User: The surface this minibinder covers on ribosome-binding factor A runs from the target's first helix, across a strand and nearby loops, to its C-terminal helix.

Target: MSNMRSERVGQQMMQELMDIINNEVKDPRIGFLTITDVRVTSDLSQAKVFLTVLGSEKEREDTFKGLEKAKGFLKSEIGNRLSLRIVPELEFEYDESIEYGNKIEKMIQDLHKKD

Starting binder: MKEEERMLEEMIRKILAKVAKVYNNHVYLYKLAVKRGSKPKAAFALKFVHFMGDLYDYYLRLYREVEAVN

This is the structural model for those sequences.
């Protein structure tokens, strides 16, 4: 069975990480980001945090640098807020999927060409 | 042809689900910021709510376009 606990922890982390970043991380390199998904392993040892950044590629890069510096603090705060004995190690990954609009429009155009 | 349409529909459906999830998360953060009296955080969350709402409508339109090919 899909691990309901790890899915629930992922959903909670999605909300809590955004709150922690917005209110408790003061690194000016962290720009306008949003978390799009959190995937937690079934043993709760690792969490992959998918995010997107509104802005330039430089703002994206700076945001990741700030998040990497804050990783230990974020992990500690997640543990406190969710009352976890084992706190997942965080890995941040950029989510390009919501930027696929132009690619999808081209694929739709190709479908119309067949008829 | 039908398989290509199904793959495209599934790709868009997954994007729609992700956008809706992010939308709902920012609605939650907006309500929390309002409760705490933080105008800057409320404005920030609301900006994302509007952005994700527009994005959802955009991808929903693309989804309908794939259906119209049938």
């Amino acid at each position: 069975m899909s691990n309901m606990r790890s899915e629930r922890v992922g959903q909670q982390m999605m909300q809590e990480l955004m709150d922690i970043i917005n209110n408790e991380v003061k690194d000016p390199r962290i720009g306008f980001l949003t978390i799009t998904d959190v995937r937690v392993t079934s043993d709760l040892s690792q969490a992959k945090v998918f995010l997107t950044v509104l802005g330039s590629e430089k703002e994206r890069e700076d945001t990741f640098k700030g998040l990497e510096k804050a990783k230990g603090f974020l992990k500690s705060e997640i543990g406190n807020r969710l009352s976890l004995r084992i706190v997942p190690e965080l890995e941040f990954e950029y989510d390009e999927s919501i930027e696929y609009g132009n690619k999808i429009e081209k694929m739709i155009q190709d479908l119309h060409k067949k008829d | 042809m039908k398989e290509e349409e199904r793959m495209l529909e599934e790709m868009i459906r997954k994007i729609l689900a992700k956008v809706a999830k992010v939308y709902n998360n920012h609605v939650y953060l907006y309500k929390l910021a309002v409760k705490r009296g933080s105008k800057p955080k409320a404005a920030f969350a609301l900006k994302f709510v509007h952005f994700m709402g527009d994005l959802y409508d955009y991808y929903l339109r693309l989804y309908r376009e794939v259906e119209a090919v049938n």

How do they meet?

Advisor: The binder lays two helices across that surface. Its F44 and F48 cover target F32, while its L8, Y59 and L62 gather around target I104. All structures and binding effects here are computed, and none is measured in a laboratory.

User: What does the first step, E5K/K41S in the binder, do?

Advisor: E5 rests on target L111, and K41 on target N22 and N23. The pair ranks higher and is carried forward. K5 only grazes L111, while S41 hydrogen-bonds to N23. A short polar side chain may suit these asparagines, though neither replacement is isolated.

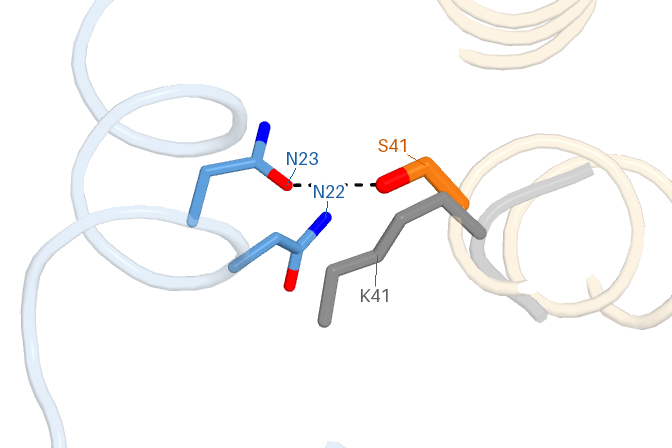
K41S beside target N22 and N23, with the old side chain gray, the new one orange and target residues blue. Throughout, dashed lines are the polar contacts of just the one model drawn; the text follows the consensus of the predictions, so the two can differ.

User: And H26F/F44V/Y59M on top of that?

Advisor: H26 hydrogen-bonds to target T34, F44 lies against target N22 and F32, and Y59 hydrogen-bonds to the target backbone at I98, Y100 and G101. The predicted effect is strongly negative. No reliable pose emerges, so lost hydrogen bonds and aromatic packing are only possible causes.

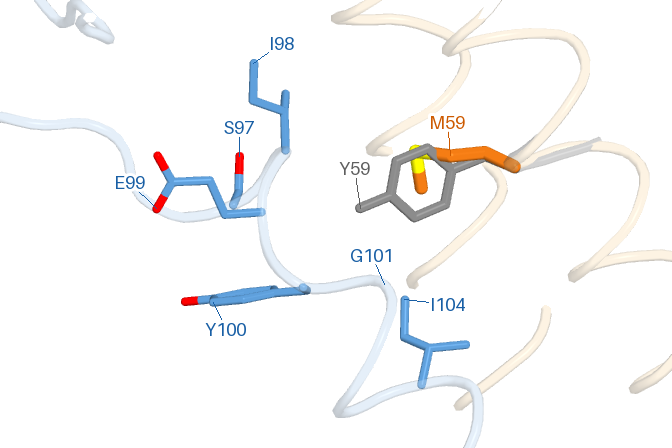
Y59M, overlaid on the earlier pose, near target I98, Y100, G101 and I104.

User: What about N25H/E65L?

Advisor: N25 touches target Q15, and E65 touches target I108. This variant ranks far lower than the best design so far. Both new residues keep the same partners, so the contacts leave the drop unexplained.

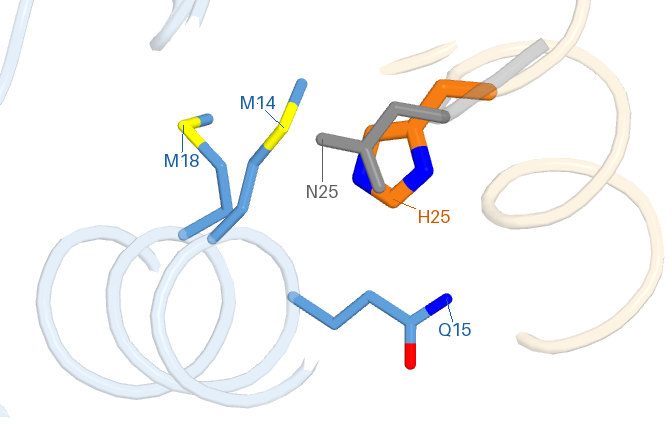
N25H with target M14, Q15 and M18.

User: How does N25G/L55F fare?

Advisor: N25 sits against target Q15, and L55 against target I98. The pair is predicted to weaken binding. G25 nearly loses Q15, F55 adds target L54, and binder Y59 loses its hydrogen bond to the backbone of target Y100. Glycine may cost both packing and helix stability.

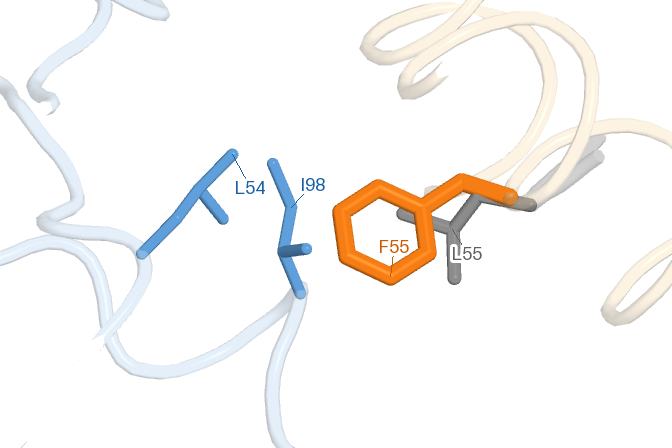
L55F with target L54 and I98.

User: And N25L alone?

Advisor: Replacing the asparagine beside target Q15 is predicted to stabilize the complex greatly, and this becomes the best design so far. L25 keeps Q15 and also reaches target M14 and M18. Leucine favors helices, and its nonpolar side chain probably suits those methionines better than an amide does.

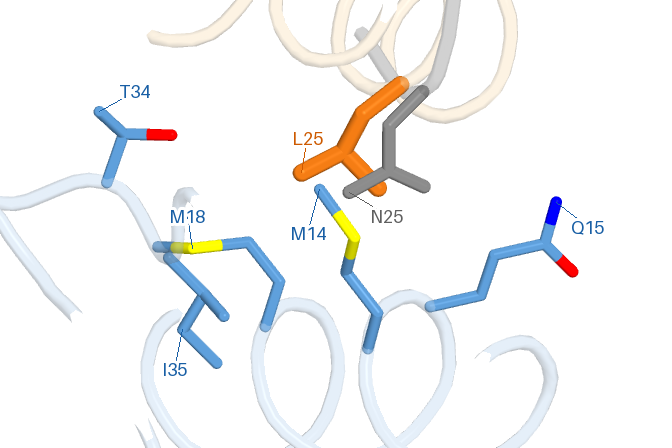
N25L among target M14, Q15, M18, T34 and I35.

User: What happens with M1N?

Advisor: M1, at the binder's tip, lies against target L111, K114 and D115. The predicted effect is neutral, so methionine stays. N1 only brushes L111 and K114, and binder E4 stops packing against K114, which suggests these end contacts contribute little.

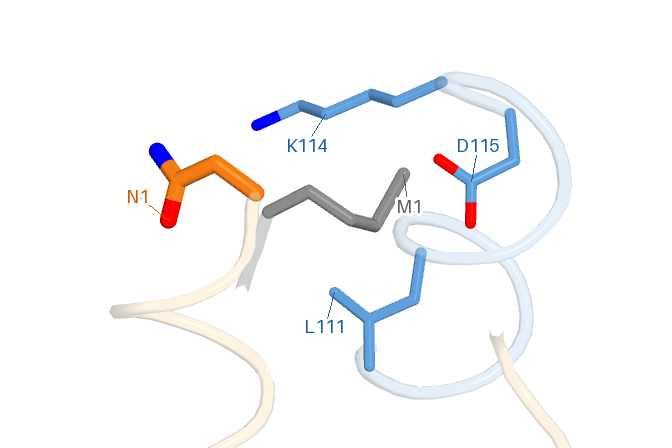
M1N near target L111, K114 and D115.

User: What about M11W/K47F?

Advisor: M11 contacts target I104 and M107, and K47 contacts target F32. The ranking hardly moves, and the pair is not kept. W11 adds target Y100 and K103, and F47 adds target L54. Binder E4, I15 and H26 lose some packing, which may offset the gains.

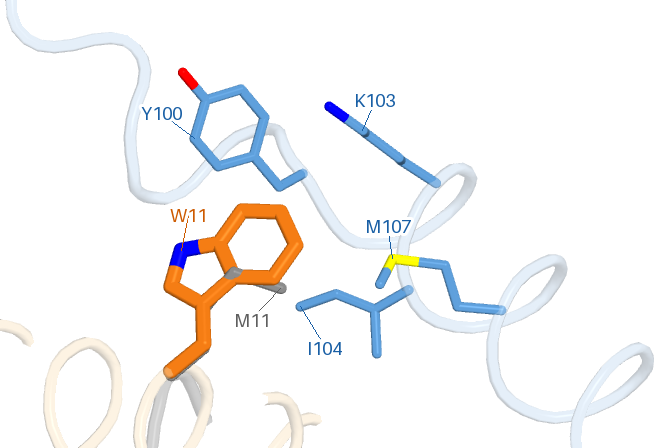
M11W with target Y100, K103, I104 and M107.

User: And R13E/F44Y/M52F?

Advisor: R13 has no lasting target contact, F44 covers target N22 and F32, and M52 skims target T34 and I98. Predicted binding is about the same, and nothing is carried forward. E13 stays clear, Y44 keeps the same partners, and F52 settles against T34 and I98, while binder M11 loses target M107. Position 44 seems to accept either ring.

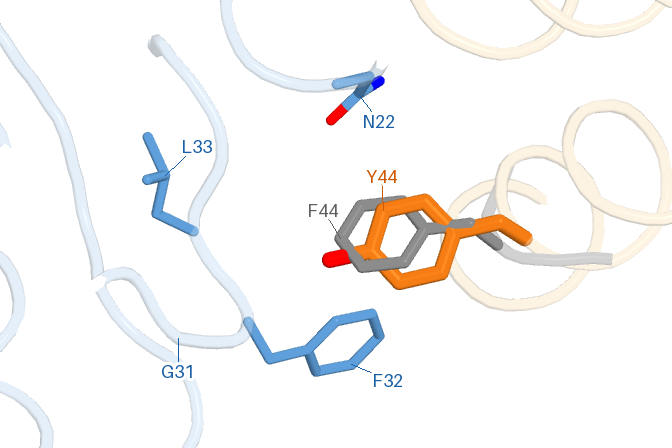
F44Y beside target N22, G31, F32 and L33.

User: How does K21H/R61L/N70G compare?

Advisor: K21 touches target M14 and forms a salt bridge with target D37, R61 is off the interface, and N70 grazes target D115. This step ranks lower. H21 keeps M14 without the bridge, L61 stays clear, and the G70 backbone hydrogen-bonds to D115. Losing positive charge near D37 may matter, but so may the other replacements.

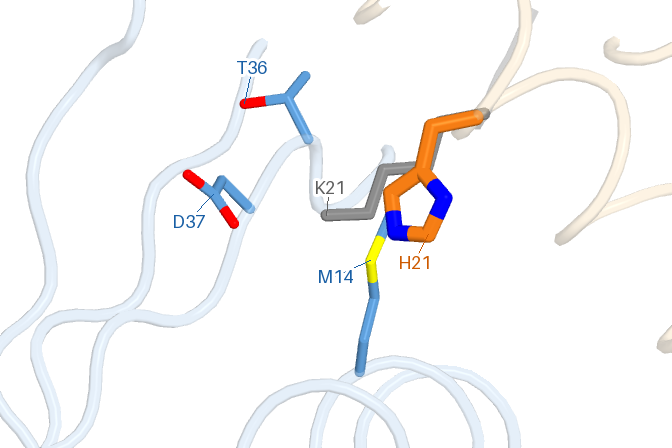
K21H with target M14, T36 and D37.

User: What does A45H/K47F/L55K do?

Advisor: A45 has no regular target partner, K47 leans on target F32, and L55 on target I98. The predicted effect is positive, and all three join the best design so far. H45 lightly meets target M18 and N22, and F47 spans target F32 and L54. K55 largely leaves I98, which binder M52 now covers, and binder S41 shifts its hydrogen bond from target N23 to N22. Broader aromatic packing may help, but K47F gives no gain alongside M11W, so it cannot take sole credit.

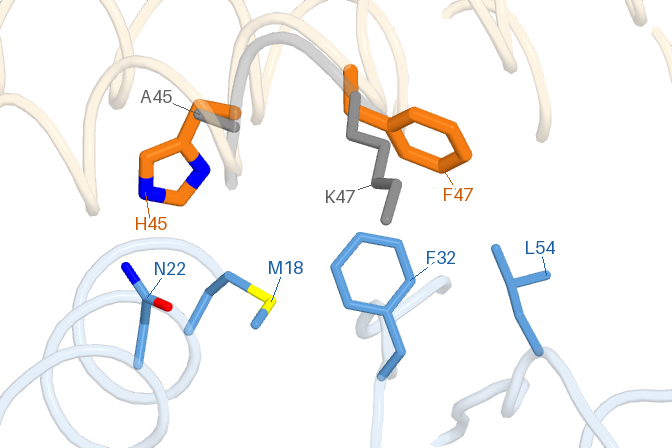
K47F and A45H with target M18, N22, F32 and L54.

User: And I12L/V22I/H26W?

Advisor: I12 touches target I104, V22 sits on target T34 and T36, and H26 meets target M18 while hydrogen-bonding to T34. The combination is predicted to destabilize the complex. Those contacts persist, but binder L8 loses I104, binder F44 loses M18, and binder S41 loses its bond to target N22. Extra bulk over the strand may shift the binder.

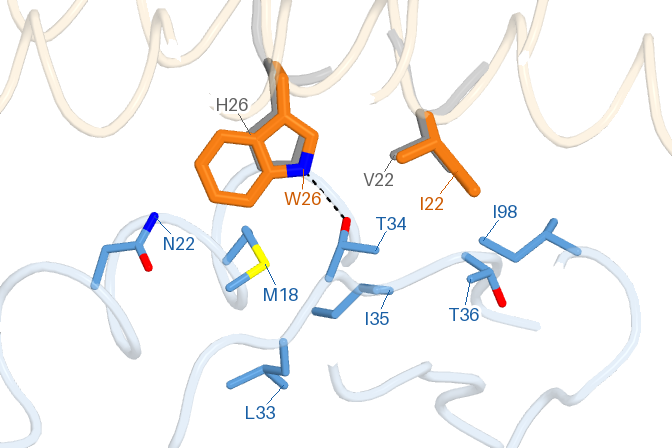
V22I and H26W near target M18, T34 and T36.

User: What about I12L/K21R?

Advisor: I12 rests on target I104, while K21 contacts target M14 and pairs with target D37. The variant ranks about level and is set aside. L12 keeps I104, and R21 keeps M14 without the salt bridge, so the bridge itself looks dispensable.

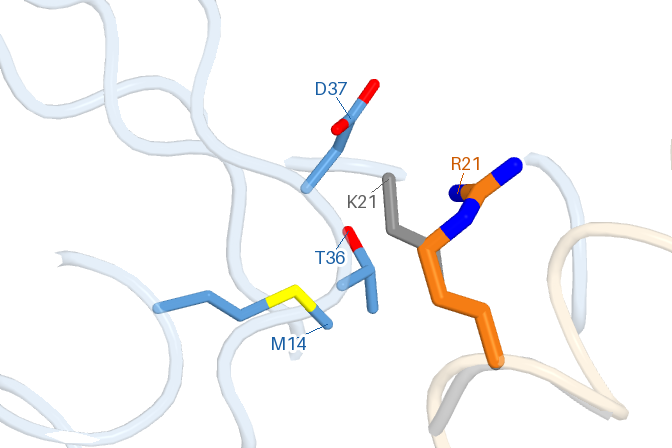
K21R, made together with I12L, near target M14, T36 and D37.

User: How does L29N/F48R fare?

Advisor: L29 lies on target M18, and F48 covers target F32, L33, T34 and L54. The pair is predicted to weaken binding sharply. N29 and R48 hydrogen-bond to the target backbone at Q15 and L33 respectively, but R48 packs only against F32, and binder L25 loses M18. The new polar bonds apparently cannot repay the lost hydrophobic cover.

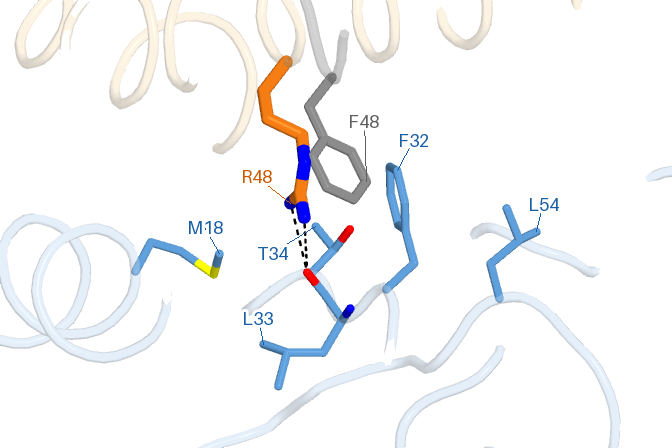
F48R with target M18, F32, L33, T34 and L54.

User: And S38D/S41G?

Advisor: S38, in the loop between the binder's helices, has no persistent contact, and S41 hydrogen-bonds to target N22. The prediction is essentially unchanged, so both serines stay. D38 just reaches target N23, and G41 merely brushes N22, suggesting that the hydrogen bond is not essential.

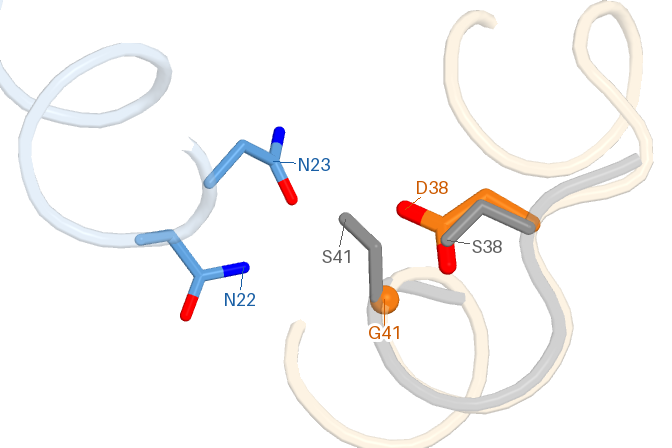
S41G and S38D beside target N22 and N23.

User: What happens with H26F/S41E/F44E?

Advisor: H26 hydrogen-bonds to target T34 and S41 to target N22, while F44 covers target M18, N22 and F32. This step ranks far lower. F26 touches M18 and T34 without the hydrogen bond, E41 bonds to target N23 but sits near the like charge of target D19, and E44 scarcely reaches F32. Binder F47 and F48 also lose packing. Charge on a hydrophobic patch, repulsion and the missing bond could all contribute.

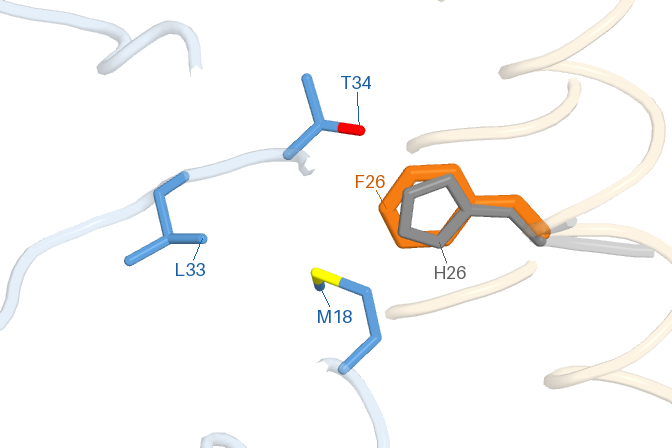
H26F with target M18, L33 and T34.

User: What about K21R by itself?

Advisor: K21 lies against target M14 and bridges to target D37. The predicted effect is neutral, and lysine stays. R21 makes only glancing contact with D37, while binder K55 settles on target I98. Keeping a positive charge here may be enough.

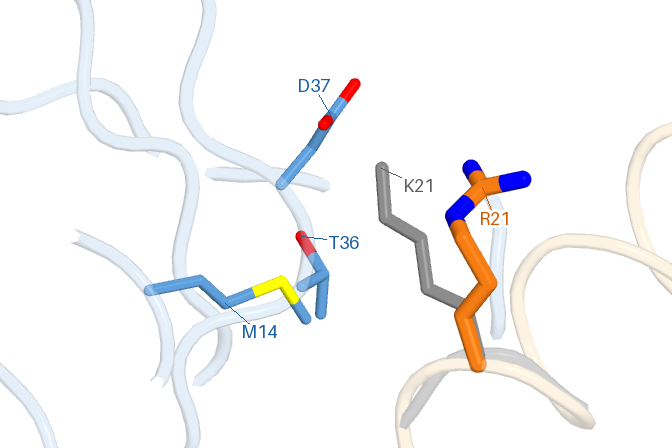
K21R alone, near target M14, T36 and D37.

User: And H45K?

Advisor: H45 only skims target M18 and N22. Its replacement is predicted to destabilize the complex greatly. K45 holds no lasting contact, binder H26 and F44 both lose M18, and binder S41 loses its bond to N22. Lysine may disturb neighboring packing that alanine and histidine both allow.

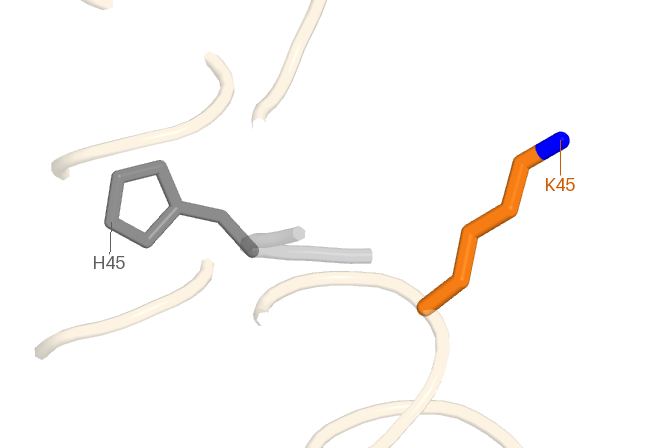
H45K, with the old binder overlaid on the new pose and no target residue close enough to draw.

User: Which design is best overall?

Advisor: The one carrying E5K/N25L/K41S/A45H/K47F/L55K, which ranks far higher than the start and has a confidently predicted interface.

Final binder: MKEEKRMLEEMIRKILAKVAKVYNLHVYLYKLAVKRGSKPSAAFHLFFVHFMGDKYDYYLRLYREVEAVN

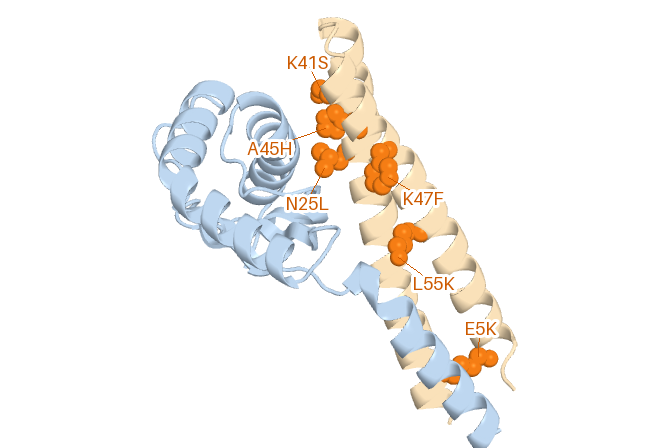
The final complex, with the target pale blue, the binder pale orange and side chains that differ from the start as orange spheres.

User: What does this target want from a binder?

Advisor: The predictions favor hydrophobic cover over target M14, M18, F32 and L54. Leucine at binder position 25 has the clearest support. Binder L29 and aromatic rings at 44, 47 and 48 extend that cover, though their evidence comes from combined replacements. Nearby, the favored binder has histidine at 26, bonding to target T34, histidine at 45 and a small residue at 41.

Along the target's C-terminal helix, the modelled interface uses nonpolar binder L8, I12 and L62, with hydrogen bonds from binder Y58 and Y59, although no step isolates them. Binder position 21 accepts lysine or arginine.

The predictions disfavor lysine at binder position 45, along with combinations that put charge at 44 or 48, make 29 polar, or add bulk at 22 and 26.